# Designing a nanobody against an F-BAR protein

The target is a tetrapod protein containing an F-BAR domain, a helical module known for associating with membranes. The site considered here is formed by helices near the start and the middle of the chain, and includes hydrophobic, polar and charged side chains.

Target sequence: MGEKNNGFDVLYHNMKHGQISTKELSDFMRERSTIEEAYARSMTKLAKSASNYTQLGTFGPVWDVFKTSTEKLAVCHLDLVKKLQELIKELQKYSDEQVKSHKKTKEEVAGTLEAVQNIQSITQALQKAKELYNVKCVDHEKLKKEGAQPKDIEKASLKAGKATESYKRCVEKYAAVKMDFEQKMAETAQVSLSADTLYSITSKHA

Starting nanobody: QVQLVESGGGLVQAGGSLRLSCAASGSISVIFAMGWYRQAPGKQRELVAAIEGYFRINYADSVKGRFTLSRDNAKNTVYLQMNSLKPEDTAVYYCNVETVDDYWGQGTQVTVSS

Predicted starting complex, target first:
């Protein structure tokens, strides 16, 4: 209760970090591939313009060398584009596998998180019901001591009775939810290490 | 199955305030996280603020002290109060709700003029 970080929240954050890092790397490779393809297209166009000079003049053989070398450079950069596209596909496959792993982990721990949410929700409801009970009981006793009209005393008595019933129901529900929470905590294993493994792999390659 | 309705975006002058709202509806199971991401033109989507698990509120460093995230569990709604807005806060803001599946809003534009 005194700690700002819950172990569950820290493990969950690590799961999310891996997904974001994978997307960042994929987006970088995609942009690099776009740049390389634009370069290759420009070099191909330049090489084609050199064809106008390979047939004419004293320097025709030199222009043929420029055309051929420029074409070879364009091909090299297109090969890099192809390799980047292959890496992007592999990264997408890895990302899809990690999404499935994260979903399985979330399914395994969902019952535990629901139990935490339930105990917190009923604790708040119990506090509110206790406060209402105290207020209505004090109002009723005050009217009795002040000698208020019998109708007013009866109305306050009914409101206190309703608040008492609501408080009793909350206490019973709290006890049941607390028992379920304690049982779930006793049954729960450590949060899955799958997210930690993804985080570790992503961090090494970043 | 889960629908997200975002509201509260718009145009505001530097130093102004906006309050974003995201209401989740439909078949809502256990919520692992709720919050906001943003994406400026030409940039990658980044975390702005999220409630993760039950207790942890995680803020981007660039918005700490200026933005406040809150949640209304009864309405399944998350709010982002954005104060002291700067032109660099201009972006499309996306609501994110994480259950077993991951849900994203369609985005709401926030524009901060000089």
């Amino acid at each position: 209760m005194g700690e700002k970080n819950n172990g569950f929240d820290v493990l969950y954050h690590n799961m999310k970090h891996g997904q974001i890092s994978t997307k960042e790397l994929s987006d970088f490779m995609r942009e690099r591939s776009t740049i390389e393809e634009a370069y290759a297209r420009s070099m191909t166009k330049l090489a084609k313009s050199a064809s106008n000079y390979t047939q004419l003049g004293t320097f025709g053989p030199v222009w043929d060398v420029f055309k051929t070398s420029t074409e070879k450079l364009a091909v090299c950069h297109l090969d890099l584009v192809k390799k980047l596209q292959e890496l992007i596909k592999e990264l997408q496959k890895y990302s899809d596998e990690q999404v499935k792993s994260h979903k399985k982990t979330k399914e395994e721990v969902a019952g535990t998180l629901e139990a935490v949410q339930n105990i917190q929700s009923i604790t708040q409801a119990l506090q509110k019901a206790k406060e209402l009970y105290n207020v209505k009981c004090v109002d009723h006793e005050k009217l009795k001591k002040e000698g208020a009209q019998p109708k007013d005393i009866e109305k306050a008595s009914l409101k206190a009775g309703k608040a008492t019933e609501s408080y009793k129901r909350c206490v019973e529900k709290y006890a049941a939810v607390k028992m379920d929470f304690e049982q779930k905590m006793a049954e729960t294993a450590q949060v899955s290490l799958s997210a930690d493994t993804l985080y570790s792999i992503t961090s090494k390659h970043a | 199955q889960v629908q997200l309705v975002e509201s509260g975006g718009g145009l505001v002058q530097a130093g102004g305030s906006l309050r974003l709202s995201c209401a989740a509806s439909g078949s809502i199971s256990v919520i692992f996280a709720m919050g906001w991401y943003r994406q400026a033109p030409g940039k990658q989507r980044e975390l702005v603020a999220a409630i993760e698990g039950y207790f942890r509120i995680n803020y981007a460093d660039s918005v700490k002290g200026r933005f406040t995230l809150s949640r209304d569990n009864a309405k399944n709604t998350v709010y982002l109060q954005m104060n002291s807005l700067k032109p660099e806060d201009t972006a499309v803001y996306y609501c994110n709700v994480e259950t077993v599946d991951d849900y994203w809003g369609q985005g709401t534009q926030v524009t901060v003029s000089s």

All structures and binding effects described here come from modelling, and none is an experimental result. Residues are numbered sequentially along each chain, without an antibody numbering scheme. Each candidate carries one mutation and is compared with the running best, initially the starting nanobody, which has no reliably predicted position on the target.

## The CDR3 and CDR1 loops

The first candidate has tyrosine in place of Asp102 in the binder's CDR3, and it ranks worse. An aromatic ring replaces a negative charge, but neither version docks convincingly, so contacts cannot explain the difference.

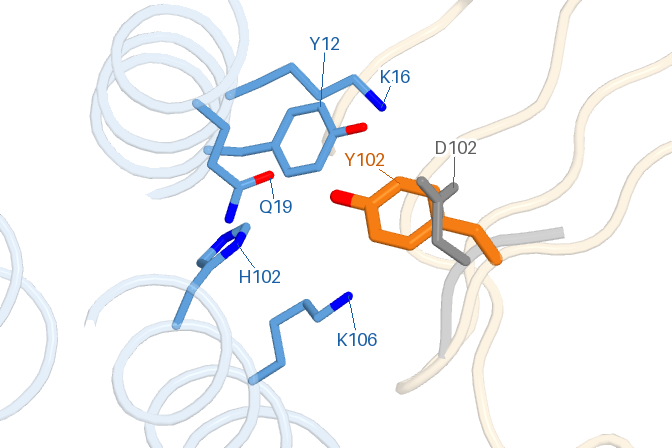
Tyrosine in place of Asp102 near target Tyr12, Lys16 and Lys106, with the old side chain gray, the new one orange and target residues blue. The close-ups each come from a single predicted structure, whose polar contacts are dashed; a bond that most other predictions lack is treated as absent in the text.

With aspartate in place of Thr99, also in CDR3, the predicted effect is negative. The loop gains a charge, and the binder's position remains uncertain.

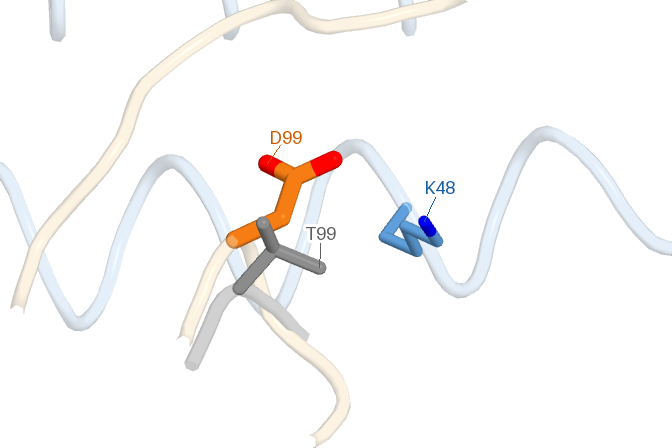
Aspartate in place of Thr99 near target Lys48, with the old binder laid onto the new pose.

Alanine in place of Asp102 is expected to hurt. Both a large and a small replacement now fare worse than aspartate, which may point to a role for its charge, though there is no dependable pose to confirm this.

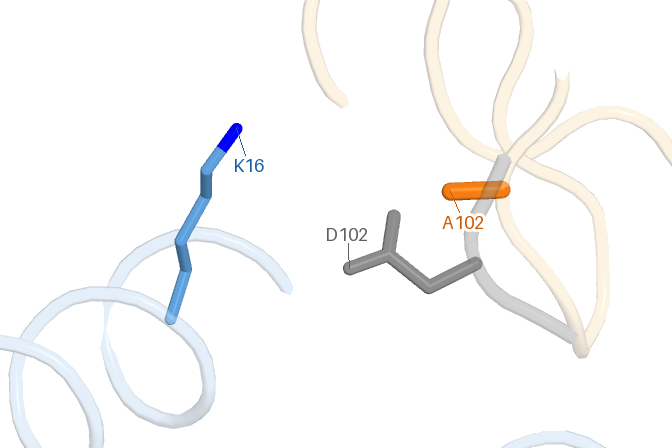
Alanine in place of Asp102, shown with target Lys16.

In CDR1, leucine in place of Phe32 is predicted to be deleterious. The side chain stays hydrophobic but loses its ring, and no clear binding mode emerges.

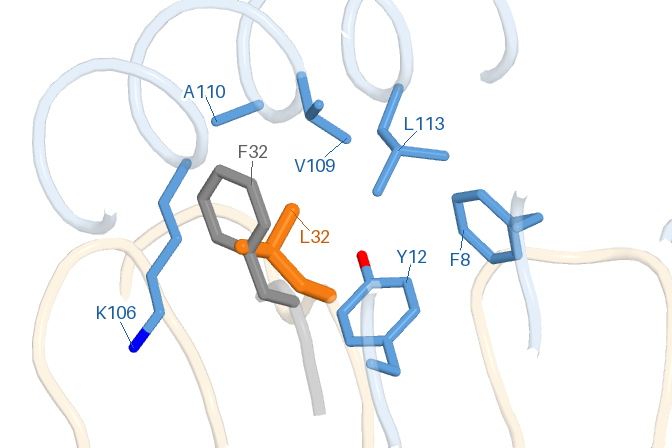
Leucine in place of Phe32 among target Phe8, Tyr12, Val109 and Leu113.

Proline in place of Thr99 ranks worse. It restricts the CDR3 backbone, yet the binder's placement is still unresolved.

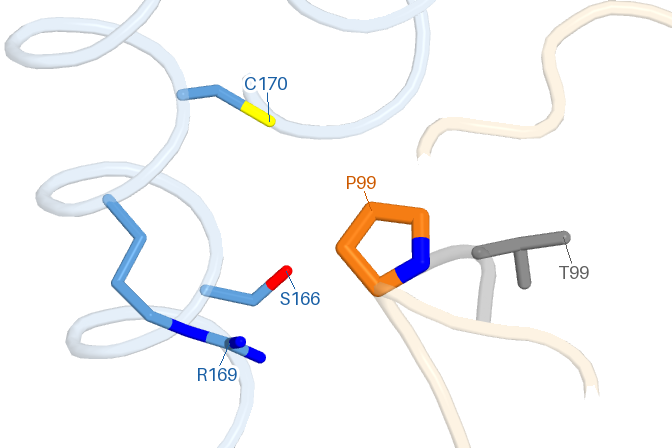
Proline in place of Thr99 near target Ser166, Arg169 and Cys170, with the old binder laid onto the new pose.

Glutamine in place of Asn96, at the base of CDR3, is predicted to be neutral. Lengthening this amide side chain leaves the docking uncertain, and the starting nanobody remains the running best.

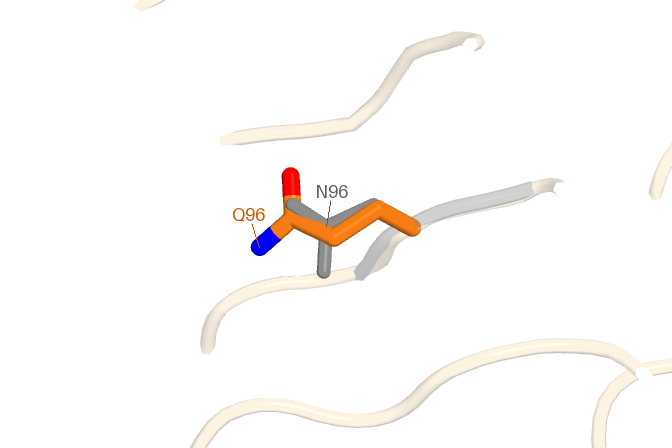
Glutamine in place of Asn96, with the old binder laid onto the new pose and no target residue close enough to draw.

## The CDR2 and CDR1 loops

With proline in place of Gly53 in CDR2, the modelled interface improves. The binder now takes a defined position, with the proline ring against target Phe8 and Tyr12. Glycine is flexible and has no side chain to bury, so proline may both steady the loop and supply a nonpolar surface for these aromatic residues. This candidate becomes the running best.

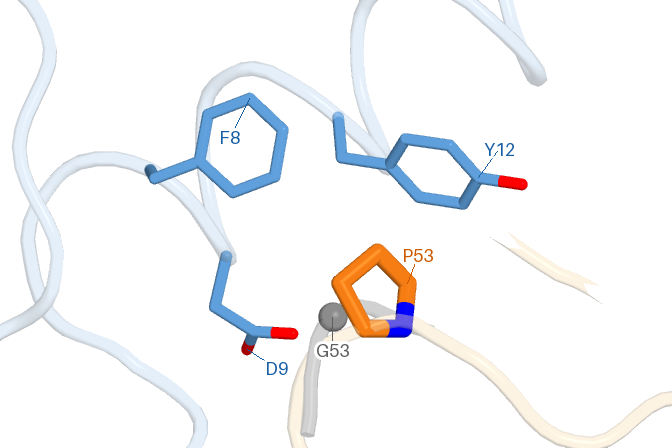
Proline in place of Gly53 beside target Phe8, Asp9 and Tyr12.

Tryptophan in place of Phe32 has a positive predicted effect. The phenylalanine touches target Phe8, Lys106, Val109, Ala110 and Leu113. The larger indole gives up Ala110, keeps the others and reaches Leu11, Tyr12 and Met15, apparently filling more of the hydrophobic space between the helices.

Elsewhere, binder Ala33 meets target Tyr12, binder Glu52 meets His13, and the backbone of binder Pro53 gains a hydrogen bond to Gln117. The backbone hydrogen bond from binder Val100 to target Lys106 is lost. Trp32 joins Pro53 in the running best.

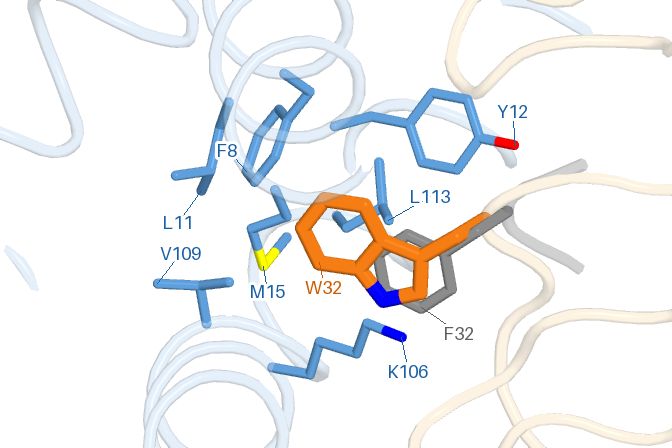
Tryptophan in place of Phe32 among target Phe8, Leu11, Tyr12, Met15, Lys106, Val109 and Leu113.

## Charged and nonpolar contacts across the loops

Proline in place of Asp101 in CDR3 is predicted to be strongly deleterious. The aspartate forms a salt bridge with target Lys103, whereas the proline candidate cannot be placed reliably. Either the missing charge or the constrained backbone could be responsible.

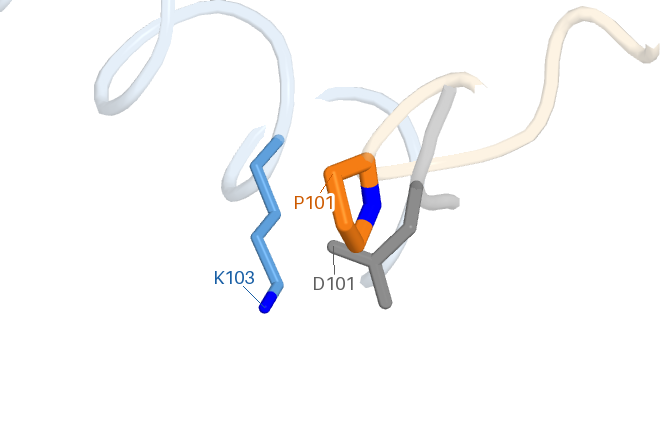
Proline in place of Asp101 near target Lys103, with the variant laid onto the earlier design's pose.

A candidate with histidine in place of Pro53 ranks far worse. Like proline, histidine contacts target Phe8, Asp9 and Tyr12, and it even adds a hydrogen bond to Asp9. However, the backbone hydrogen bond to target Gln117 disappears. Binder Trp32 also loses Leu11, binder Glu52 loses His13, and framework Gln44 loses its hydrogen bond to target Asp27. Since both glycine and histidine do worse here, proline probably helps by shaping the loop.

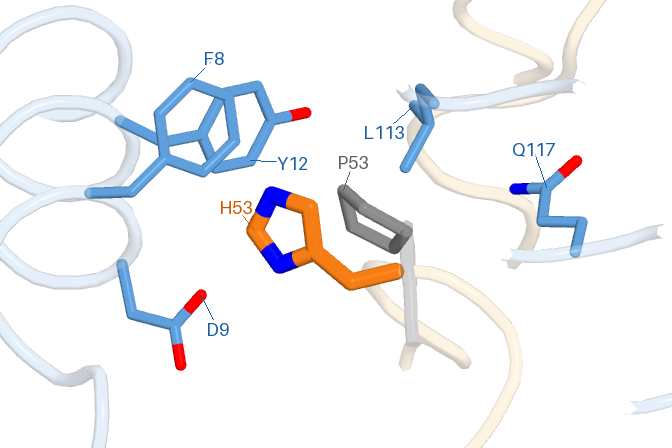
Histidine in place of Pro53, with target Phe8, Asp9, Tyr12, Leu113 and Gln117.

The modelled interface deteriorates sharply with glycine in place of Asp101. The salt bridge to target Lys103 goes, and glycine makes no lasting contact. Binder Glu52 gains Tyr12, but binder Pro53 loses Phe8 and the backbone of binder Tyr54 loses its hydrogen bond to Asp9. A rigid and a flexible replacement are both costly, suggesting that the carboxylate itself matters.

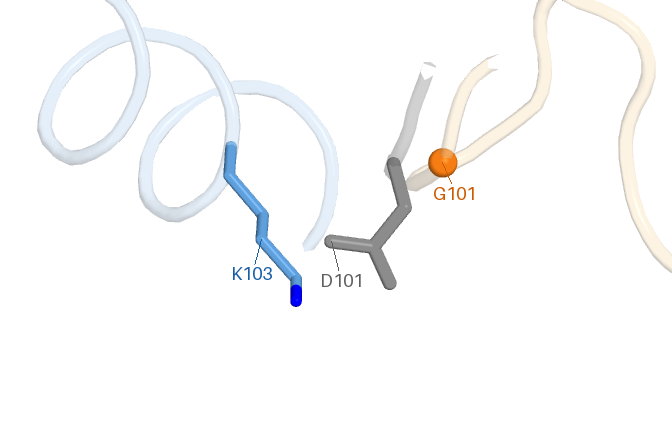
Glycine in place of Asp101, shown with target Lys103.

Proline in place of Val100 is expected to hurt greatly. Valine rests against target Lys103, Lys106 and Glu107, whose side chains offer nonpolar stems beneath their charged tips. With proline there is no longer a trustworthy pose, perhaps because CDR3 cannot keep its shape.

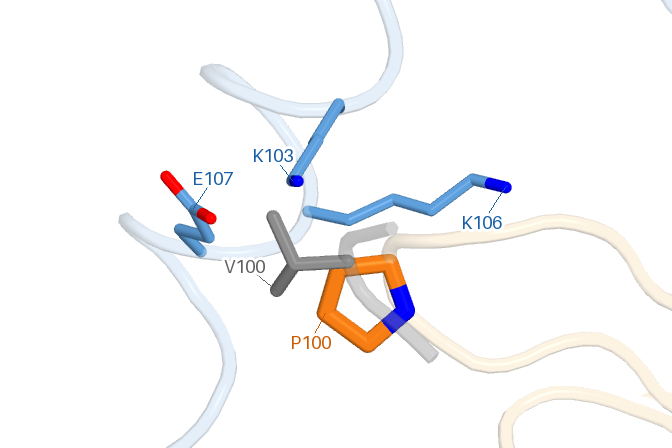
Proline in place of Val100, with target Lys103, Lys106 and Glu107.

For asparagine in place of Val30 in CDR1, the predicted effect is strongly negative. Valine covers target Ala110, Leu113 and Glu114, while the asparagine candidate has no well-defined position. A polar amide is probably a poor match for this largely nonpolar patch.

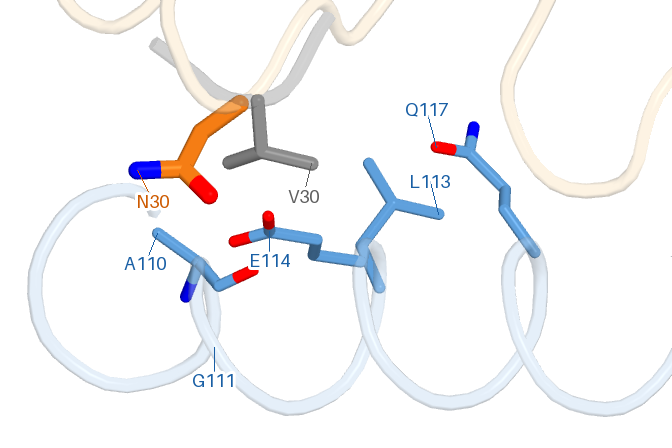
Asparagine in place of Val30 near target Ala110, Leu113 and Glu114.

Leucine in place of Trp32 ranks much worse. The binder adopts a different pose, with leucine against target Thr44 and Lys45, away from all of tryptophan's partners. Leucine also falls short of phenylalanine in the starting design, so hydrophobicity without a broad ring seems insufficient here.

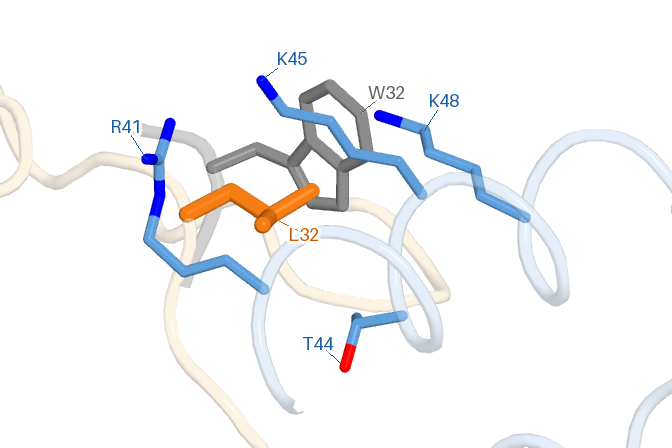
Leucine in place of Trp32 near target Arg41, Thr44, Lys45 and Lys48, with the old binder laid onto the new pose.

## Contacts along the target helices

Methionine in place of Tyr54 in CDR2 is predicted to be beneficial. It keeps tyrosine's contacts with target Phe8, Asp9 and Val116, along with the backbone hydrogen bond to Asp9. It gains Asn5 but gives up Asn6, Gln120 and a hydrogen bond to the backbone of Phe8. Meanwhile, binder Glu52 gains packing against target Tyr12, and binder Glu98 loses packing against Lys106.

The contacts alone do not explain the gain, although a flexible, nonpolar chain may fit beside Phe8 and Val116 more easily than a rigid ring. Met54 is carried forward with Trp32 and Pro53.

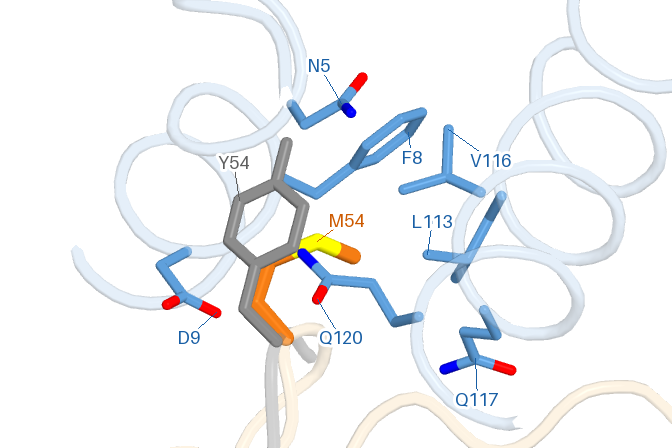
Methionine in place of Tyr54, with target Asn5, Phe8, Asp9, Val116 and Gln120.

With glutamine in place of Trp32, the modelled interface deteriorates severely. Glutamine still reaches target Lys106 and Leu113, but loses Phe8, Leu11, Tyr12, Met15 and Val109. A new contact between binder Met54 and target Gln120 does not compensate. The smaller, polar side chain likely leaves much of the hydrophobic space unfilled.

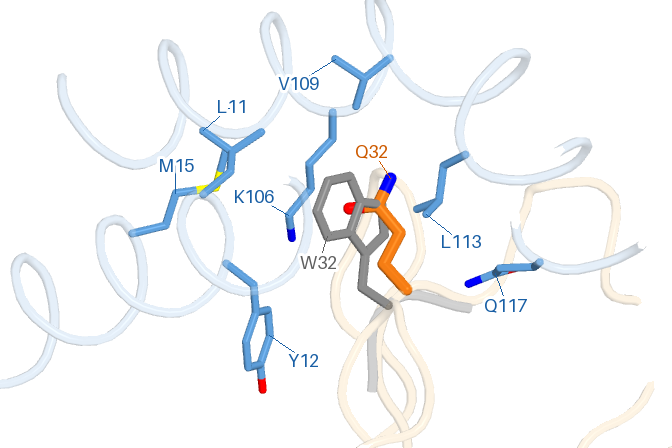
Glutamine in place of Trp32 among target Leu11, Tyr12, Met15, Lys106, Val109 and Leu113.

Tyrosine in place of Thr99 has a large negative predicted effect. The threonine's backbone forms a hydrogen bond with target Lys106, and after the mutation the docking becomes uncertain. Aspartate and proline also rank worse in the starting design, so threonine may support a loop shape that these replacements disturb.

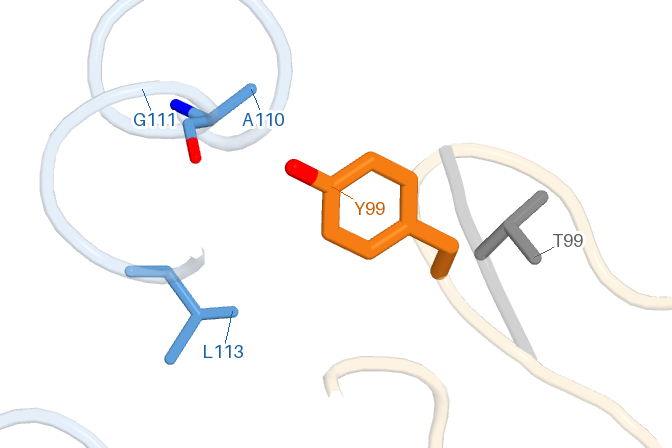
Tyrosine in place of Thr99 near target Ala110, Gly111 and Leu113, with the variant laid onto the earlier design's pose.

Leucine in place of Val100 ranks about the same. In the running best, valine touches target Lys106 and Glu107. Leucine keeps both and adds Lys103, while binder Glu98 regains its packing against Lys106. The added contacts bring no clear predicted benefit, and Val100 stays.

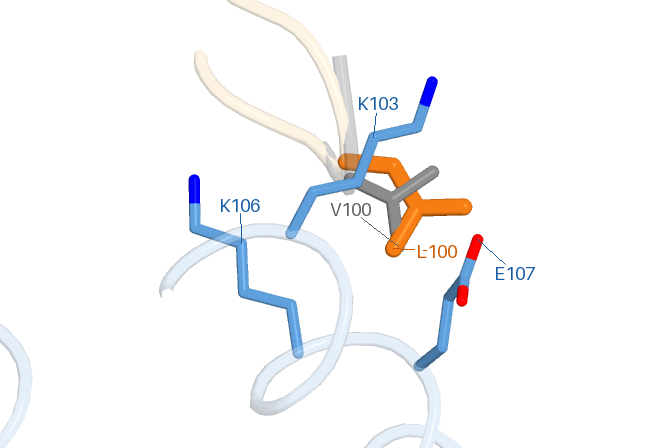
Leucine in place of Val100, with target Lys103, Lys106 and Glu107.

## The whole interface

The best design overall has tryptophan in place of Phe32, proline in place of Gly53 and methionine in place of Tyr54. It ranks far better than the starting nanobody, although its predicted interface is only moderately confident.

Final nanobody: QVQLVESGGGLVQAGGSLRLSCAASGSISVIWAMGWYRQAPGKQRELVAAIEPMFRINYADSVKGRFTLSRDNAKNTVYLQMNSLKPEDTAVYYCNVETVDDYWGQGTQVTVSS

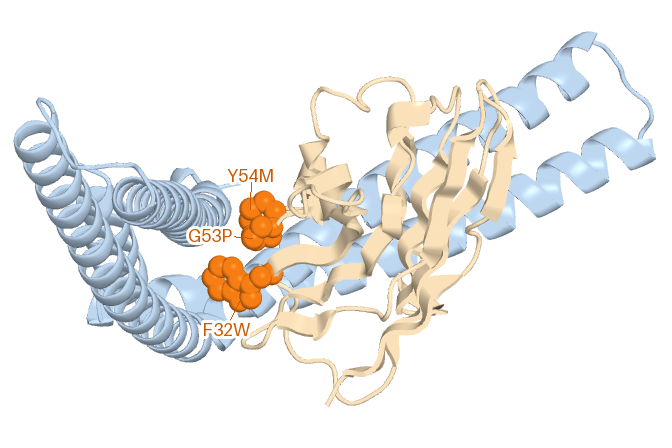
The final complex, with the target pale blue, the binder pale orange and the side chains that differ from the start as orange spheres.

The predictions favor a hydrophobic center held between the target's helices. Binder position 32 does best with a large aromatic side chain that spans target Phe8, Leu11, Tyr12, Met15, Val109 and Leu113. Next to it, binder position 30 favors nonpolar valine over asparagine against target Ala110 and Leu113. In CDR2, the preferred pair is a rigid proline at 53, facing target Phe8 and Tyr12, and a flexible methionine at 54, reaching target Val116.

Along CDR3, the predictions favor acidic residues opposite the target's lysines. Binder Asp101 pairs with Lys103, and binder Glu98 forms salt bridges with Lys16 and Lys106, though no candidate tests Glu98 directly. Threonine is preferred at binder position 99, while 100 accepts either valine or leucine.

The changes to avoid, according to the models, are a smaller or polar side chain at binder position 32, a polar one at 30, loss of the proline at 53 or the charge at 101, and proline anywhere from 99 to 101.